Engineer: An arginine sits among the largely hydrophobic side chains of a helix in our target, the Ribonucleases P/MRP subunit Pop8-like domain-containing protein from Candida.

The target sequence is: MSLRDQNRTEKLPKDNGDKDWLYLNLEIFPDPIINQDKAKLTKYEQIDIDLITWRTLIMISLNKMYGLIGESSPFEIPAELSSKSIILKIQTEDKEKFNNSLLSYTFNLNKYTELDLNCYIKIKKSAHYVALVM

The starting minibinder is: GDKELEKKVKKLRKKFKKVFRKKGYKDEKEIDRNVDAIVNSAEDFVEELVKNYDEEERKKKYRKDLLRFLKLLLRFFKD

This is the structural model for those sequences.
Amino acid sequence: MSLRDQNRTEKLPKDNGDKDWLYLNLEIFPDPIINQDKAKLTKYEQIDIDLITWRTLIMISLNKMYGLIGESSPFEIPAELSSKSIILKIQTEDKEKFNNSLLSYTFNLNKYTELDLNCYIKIKKSAHYVALVM
Amino acid sequence: GDKELEKKVKKLRKKFKKVFRKKGYKDEKEIDRNVDAIVNSAEDFVEELVKNYDEEERKKKYRKDLLRFLKLLLRFFKD
């Protein structure tokens, strides 16, 4: 049983509206040059980015920007929206830290799969209520 | 008591420390704190990840997922 099966996304928990928390809709995108390589694009579309990989990407992005990771910037991943997207839950006070880290981070999928492909993360939406970032 | 897992995690801790030294970190106490934070964060996350399995399956998945997570982090940190 995979973690995705345990994190049912059909009905998200009701958000209590606490403004101390910020929810970010994150999605991974490939280098647009992949559109010129149909075999790579097909392989990319089949890749499922699991929660361990997502947590790794977020932890590494924070470390590259700020040098320290786990102790000063708690975060949770309450939902997986697709094979390439999640909802990230952070403290509102850390908004700029996560924005700067995620927006500046590029990575190659070859560390996770065998696909040599540069990728990046977009913050598609942010809000204090999870329903607003779906 | 999973002594084999403890041995593998200790080896991975040493590898993380080597990576930080190669990246130019000079303060060994700061390296130790960063490696502890990485390993502790990974352990806490995997415990949450597997919490709803029964005890025997939970131990098996914890071992598998923790080693996978630490090895993946190490690959990304080496860059």

How do they meet?

Analyst: Every structure and binding effect here is predicted by computation, with none measured at the bench. The arginine is R55, and binder F45 and F69 lie against it. The binder's third helix runs along that target helix, presenting F69, L72, L73, F76 and F77, with salt bridges from binder R68 to target D50 and binder D79 to target K111. This design is our first incumbent, the one a mutant has to beat.

Engineer: What happens with F45I and F69Q?

Analyst: The mutant ranks far worse. Both binder rings touch target I52 and R55, with F45 also reaching L51 and F69 reaching T56 and M59. The mutant cannot be placed reliably, so lost aromatic packing is only a plausible cause.

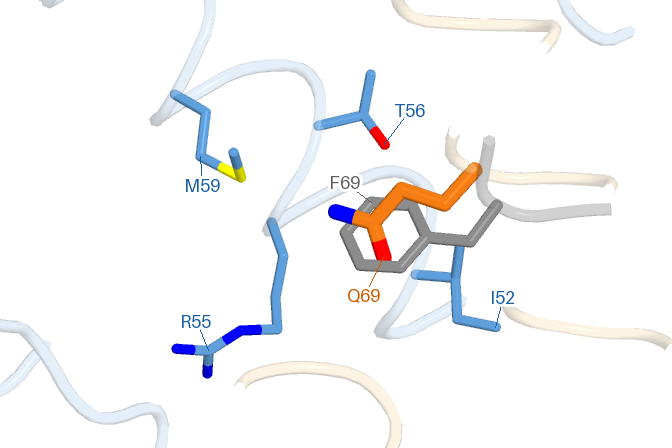
Binder F69Q beside target I52, R55, T56 and M59, with the old side chain gray, the new one orange and target residues blue. The close-ups each come from a single predicted structure, whose polar contacts are dashed; a bond that most other predictions lack is treated as absent in the text.

Engineer: And N34K, D65G and F77L?

Analyst: They are predicted to weaken binding greatly. Binder position 34 stays marginal, G65 and R68 no longer pack against target I52, and L77 keeps target I60 and I69 but loses N63. Glycine may also loosen the third helix, though no substitution is isolated.

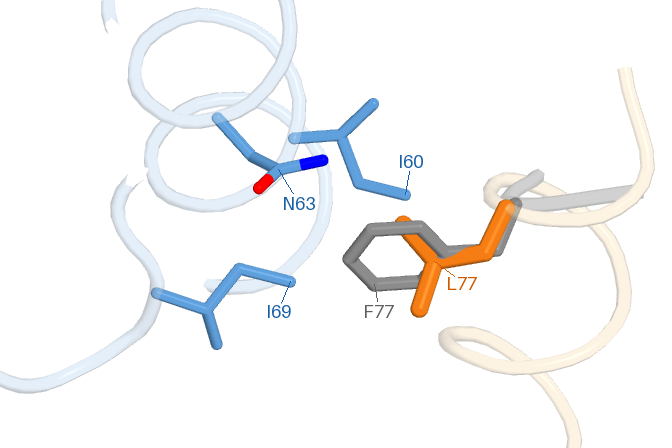
Binder F77L with target I60, N63 and I69.

Engineer: How does L49F with F76H fare?

Analyst: It ranks far worse, with no trustworthy pose. In the incumbent, L49 meets target I52, while F76 nestles among target T56, L57, I60, F107 and K111. A smaller, more polar histidine may suit that mostly hydrophobic pocket poorly.

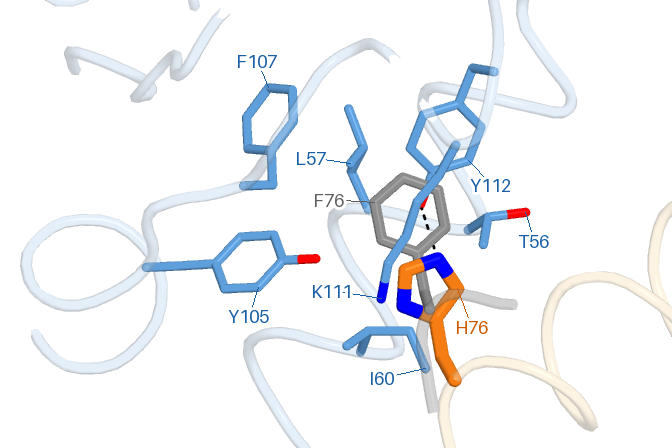
Binder F76H among target residues including T56, L57, I60, F107 and K111.

Engineer: What about K61A, L72F and F76L?

Analyst: That set is computed to be highly unfavorable. Binder K61 has no lasting target contact, whereas L72 fits against target T53, T56 and Y112. Enlarging it while shrinking F76 could spoil the third helix's fit, but the new pose is too uncertain to say.

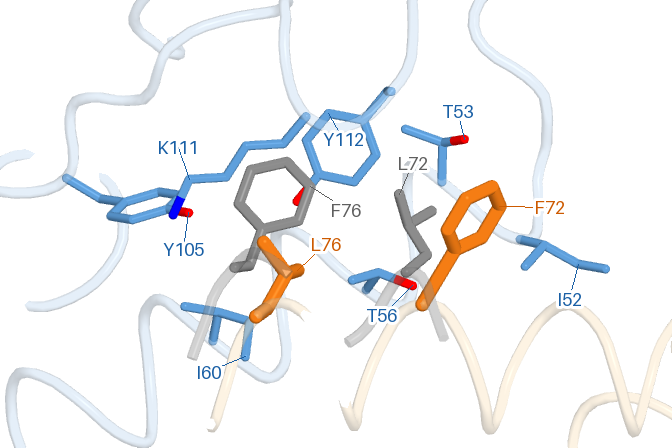
Binder F76L and L72F near target T53, T56, I60, K111 and Y112.

Engineer: What do E30V and N34S do in the second helix?

Analyst: The modelled interaction gets stronger, and this mutant becomes the incumbent. Binder N34 only skims the target loop at G67 and L68, whereas S34 settles against L68, which V30 just grazes. Binder F20 and Y25 also reach L68, although F77 loses target I69. The smaller serine may let the loop's leucine come closer, but the gain belongs to the pair.

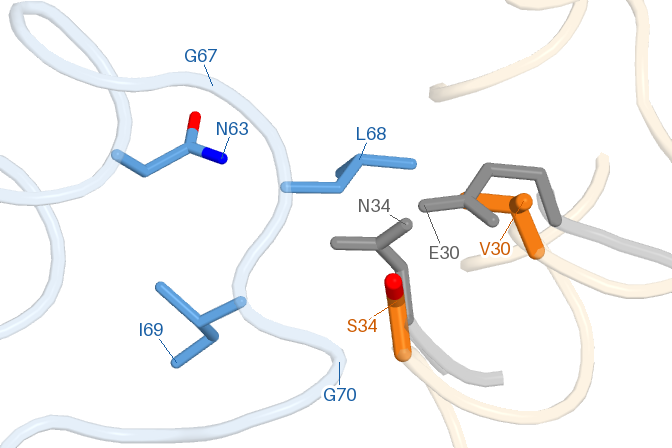
Binder N34S and E30V beside target G67, L68, I69 and G70.

Engineer: On that background, what of A37Q, R68A and R75G?

Analyst: They are predicted to diminish binding sharply, and no dependable pose emerges. Binder A37 only brushes target G70, but R68 pairs with target D50 and touches I52, and R75 hydrogen-bonds to the target backbone at N110 and K111. Alanine and glycine cannot supply those polar interactions, which probably matters.

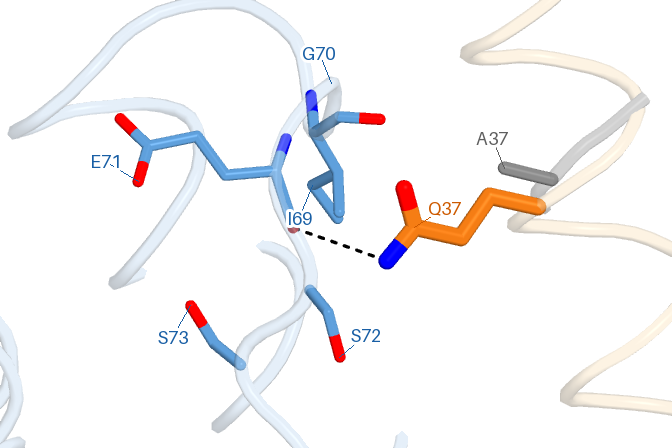
Binder A37Q near target I69, G70 and E71.

Engineer: Suppose the substitutions are F20I, A37R and L49F.

Analyst: That mutant ranks far worse. In the first helix, I20 gives up the phenylalanine's contact with target L68. Binder F49 trades target L3 and I52 for L51, and binder R68 also leaves I52. New packing of binder R37 on target G70 and binder F77 on target I69 apparently cannot compensate.

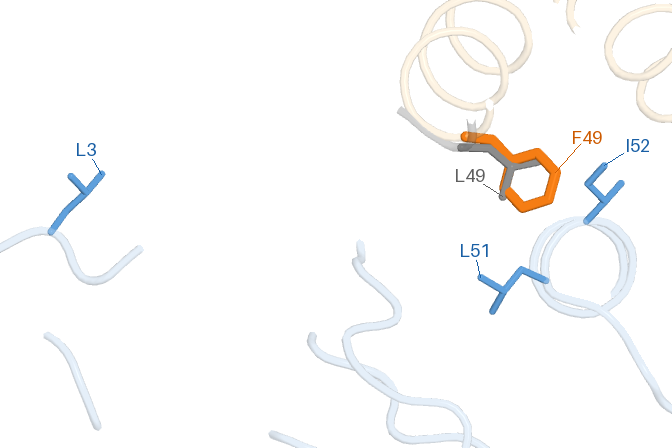
Binder L49F with target L3, L51 and I52.

Engineer: What comes of F76K and D79E?

Analyst: The modelled interaction gets much weaker. Lysine would bring a charge into the hydrophobic pocket around target L57, I60 and F107, a likely penalty. Binder E79 retains the charge that pairs D79 with target K111, but without a reliable pose the bridge's fate is unknown.

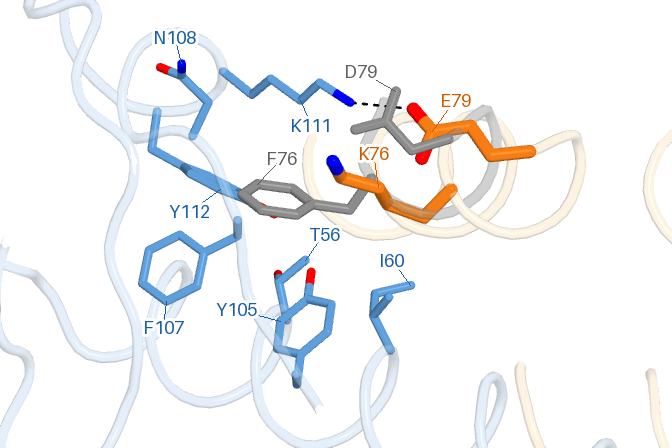
Binder F76K and D79E near target T56, I60, F107 and K111.

Engineer: And F45K with L49S?

Analyst: These are computed to be strongly unfavorable. Binder F45 and L49 together cover target L3, L51, I52 and R55. Polar replacements would cover that patch poorly, and lysine might repel R55, though the mutant's placement is unresolved.

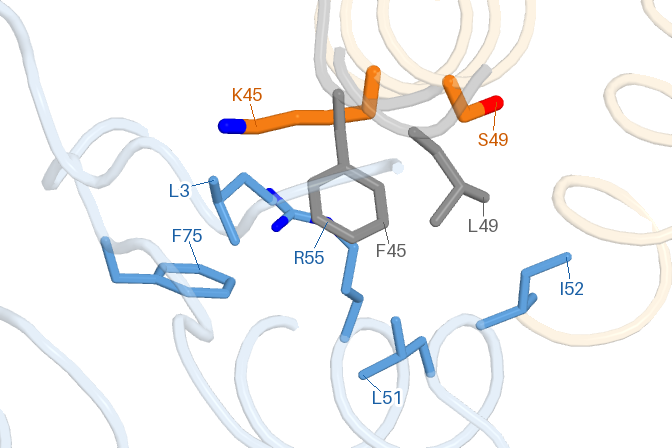
Binder F45K and L49S beside target L3, L51, I52 and R55.

Engineer: How do S34L and F77H compare with the incumbent?

Analyst: They rank far worse. Binder L34 still touches target L68, while H77 exchanges packing on target I60 and N63 for a hydrogen bond to E71. Binder R68 gains a bond to target T53, but L72, L73 and F76 lose target T53, T56 and L57, respectively. The new polar contacts seem a poor trade for packing along the helix.

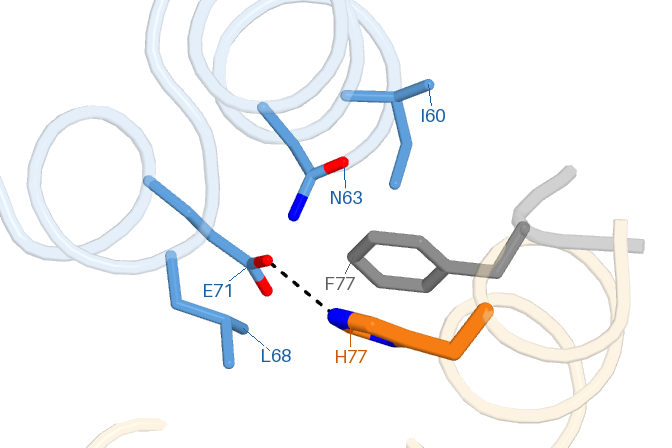
Binder F77H with target I60, N63, L68 and E71.

Engineer: What is the prediction for I31W and S41L?

Analyst: A much weaker modelled interaction. Binder position 31 holds no steady contact either way. S41 lightly touches target R55 and M59, whereas L41 rests on G70, and binder F20, Y25 and S34 all lose their packing with target L68. Added bulk may pry this region away from the loop.

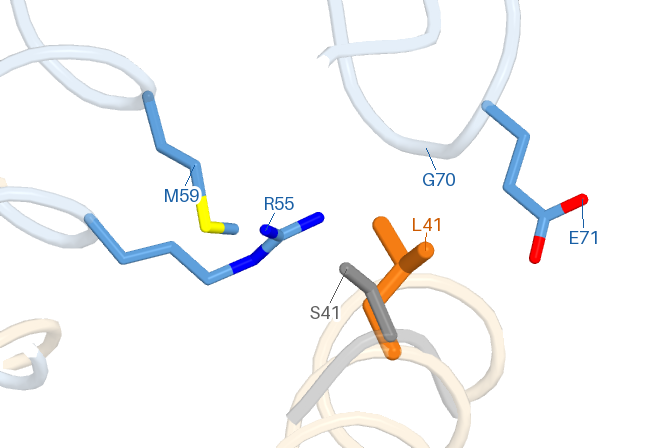
Binder S41L near target R55, M59, G70 and E71.

Engineer: Where does A37I with F76N land?

Analyst: It ranks worse. Binder I37 loses alanine's faint touch on target G70. N76 keeps target I60 and hydrogen-bonds to Y112, but gives up packing on T56, L57, F107 and K111, and binder L72 loses target T53. Asparagine probably leaves the pocket underfilled.

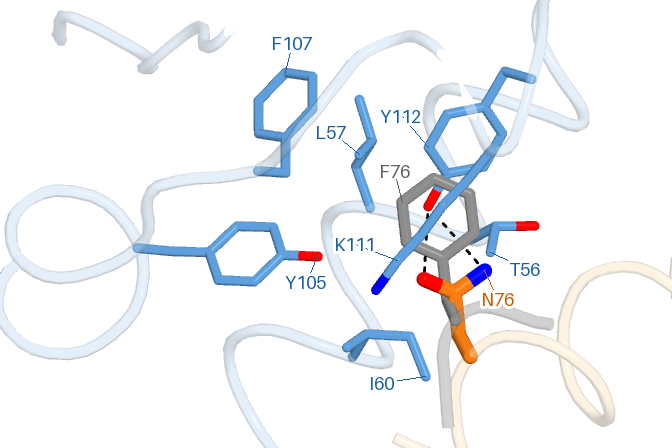
Binder F76N among target T56, L57, I60, F107, K111 and Y112.

Engineer: What about F69H and F77L?

Analyst: They are predicted to boost binding, and both join the incumbent. Binder H69 loses target M59 but keeps I52, R55 and T56, adding hydrogen bonds to R55 and T56. Binder S41 now bonds to R55 too, while L77 keeps target I60 and drops N63. Histidine seems to suit this partly polar spot by combining a flat ring with hydrogen bonding. Neither substitution is isolated, however, and F77L also appears in an earlier losing mutant.

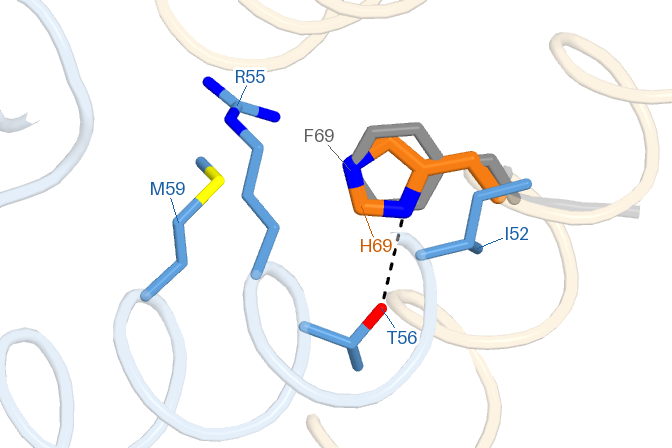
Binder F69H beside target I52, R55, T56 and M59.

Engineer: What follows from L72F and F76M?

Analyst: Binding is predicted to weaken greatly, with no credible pose. As with the earlier L72F and F76L combination, a ring may crowd target T53, T56 and Y112, while a nonaromatic side chain may not reproduce binder F76's fit against target L57 and I60.

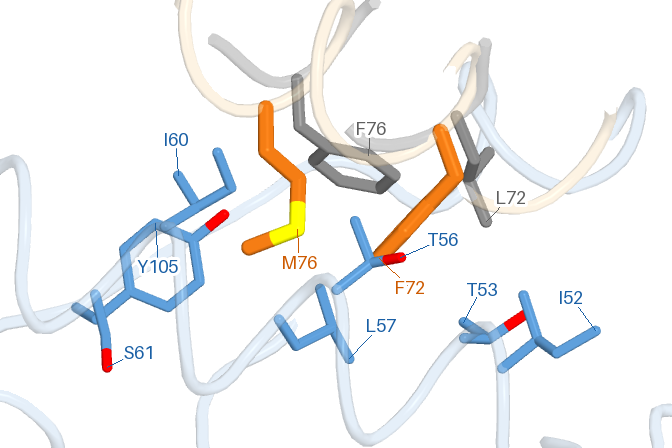
Binder F76M and L72F, laid onto the earlier design's pose, near target T53, T56, L57 and I60.

Engineer: And K18E with F76P?

Analyst: This mutant ranks far worse. Binder position 18, in the first helix, stays off the interface. P76 retains only target I60 from the pocket, and proline probably distorts the third helix. Binder R68 and L72 lose target I52 and T53, respectively, and R75 loses its bond to target N110, despite added packing elsewhere on target L51 and N63.

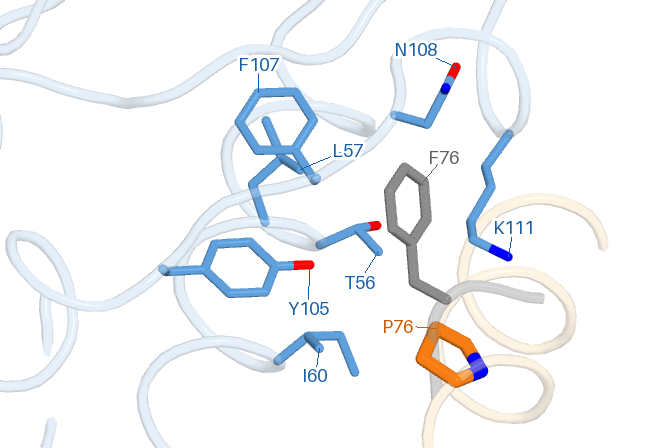
Binder F76P with target T56, L57, I60, F107 and K111.

Engineer: How about I38V, D65E and L77V?

Analyst: Together they are computed to be very unfavorable. Binder V38 still meets target I69, and V77 touches I69 as well as I60. But the pose shifts, E65 only grazes the target I52 that D65 packs against, and binder D79 loses its packing on target K111. Even conservative substitutions can apparently combine to reseat a binder.

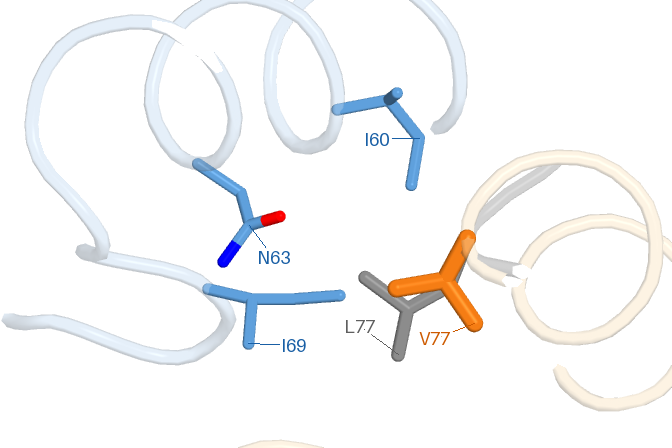
Binder L77V beside target I60, N63 and I69.

Engineer: What do R68K and H69Y give?

Analyst: The modelled interaction gets far weaker. Binder K68 preserves the salt bridge to target D50 and the contact with I52. Y69 keeps histidine's packing partners and its bond to target R55, but not the bond to T56. That loss may contribute, though the contacts hardly explain so large a drop.

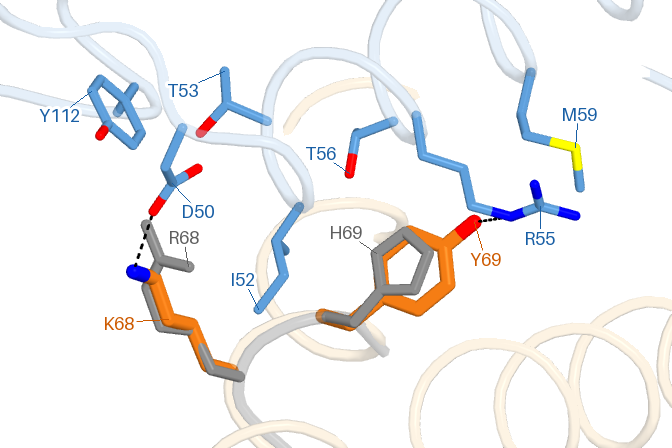
Binder H69Y and R68K near target D50, I52, R55 and T56.

Engineer: What happens with K14E, V30E and F76Y?

Analyst: They are predicted to strengthen binding, making this the incumbent. Binder Y76 keeps the ring's contacts with target T56, L57, I60, F107 and K111 and adds a hydrogen bond to the backbone of N108. E30, the starting residue restored, lies against target L68, whereas V30 has no steady contact by this stage. Binder position 14 remains off the interface. Tyrosine plausibly fills the pocket while satisfying its rim, though the credit cannot be divided.

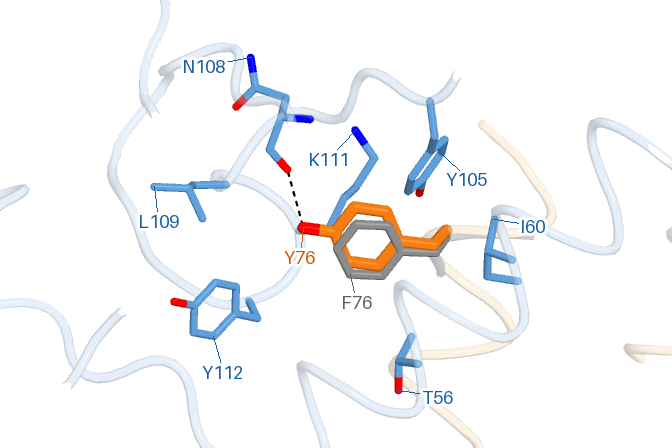
Binder F76Y among target T56, I60, N108 and K111.

Engineer: And I31F with L72Y?

Analyst: The pair is predicted to diminish binding greatly. Binder F31 loses isoleucine's light touch on target L68, and binder F20, Y25 and E30 lose L68 too. Y72 keeps target T56 and Y112 but swaps T53 for I52. New contacts with target L51, N63 and I69 do not rescue it, perhaps because the larger rings disturb the fit.

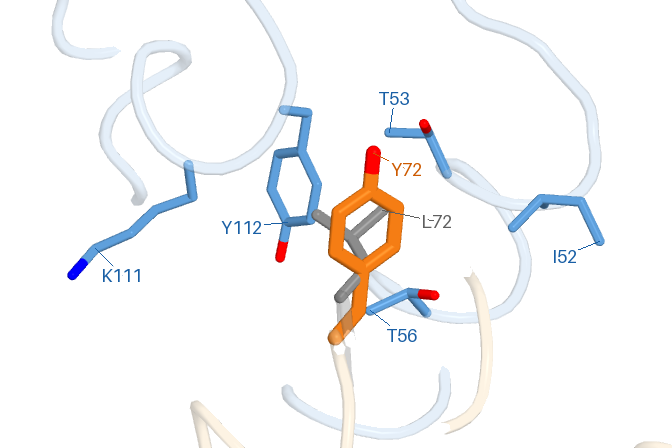
Binder L72Y beside target I52, T53, T56 and Y112.

Engineer: Which design comes out on top, and what does this target want?

Analyst: The incumbent carrying K14E, N34S, F69H, F76Y and F77L, which ranks far better than the start and has a confidently predicted interface.

Its sequence is: GDKELEKKVKKLREKFKKVFRKKGYKDEKEIDRSVDAIVNSAEDFVEELVKNYDEEERKKKYRKDLLRHLKLLLRYLKD

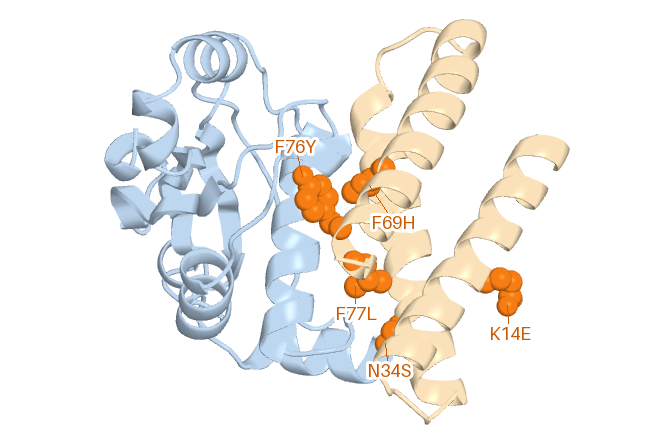
The whole final complex, with the target pale blue, the binder pale orange and side chains that differ from the start as orange spheres.

Analyst: The predictions favor a hydrophobic face edged with hydrogen bonds that preserve its packing. On the binder's third helix, that means a six-membered aromatic ring at 76, with tyrosine also reaching the backbone of target N108, and histidine at 69 against target R55 and T56. Leucines at 72, 73 and 77 cover the target helix, flanked by R68 at target D50 and by R75 and D79 at target K111.

On the second helix, they favor hydrophobic F45 and L49 over target I52, I38 against target I69, and small serines at 34 and 41. Binder S41 bonds to target R55, while S34 joins F20, Y25 and E30 around target L68.

They disfavor small, charged or nonaromatic residues at binder position 76, rings at 72, added bulk at 31, 34 and 41, and stripping away the hydrophobic side chains at 45 and 49 or the arginines at 68 and 75. Since every mutant combines substitutions, each of these preferences remains an inference.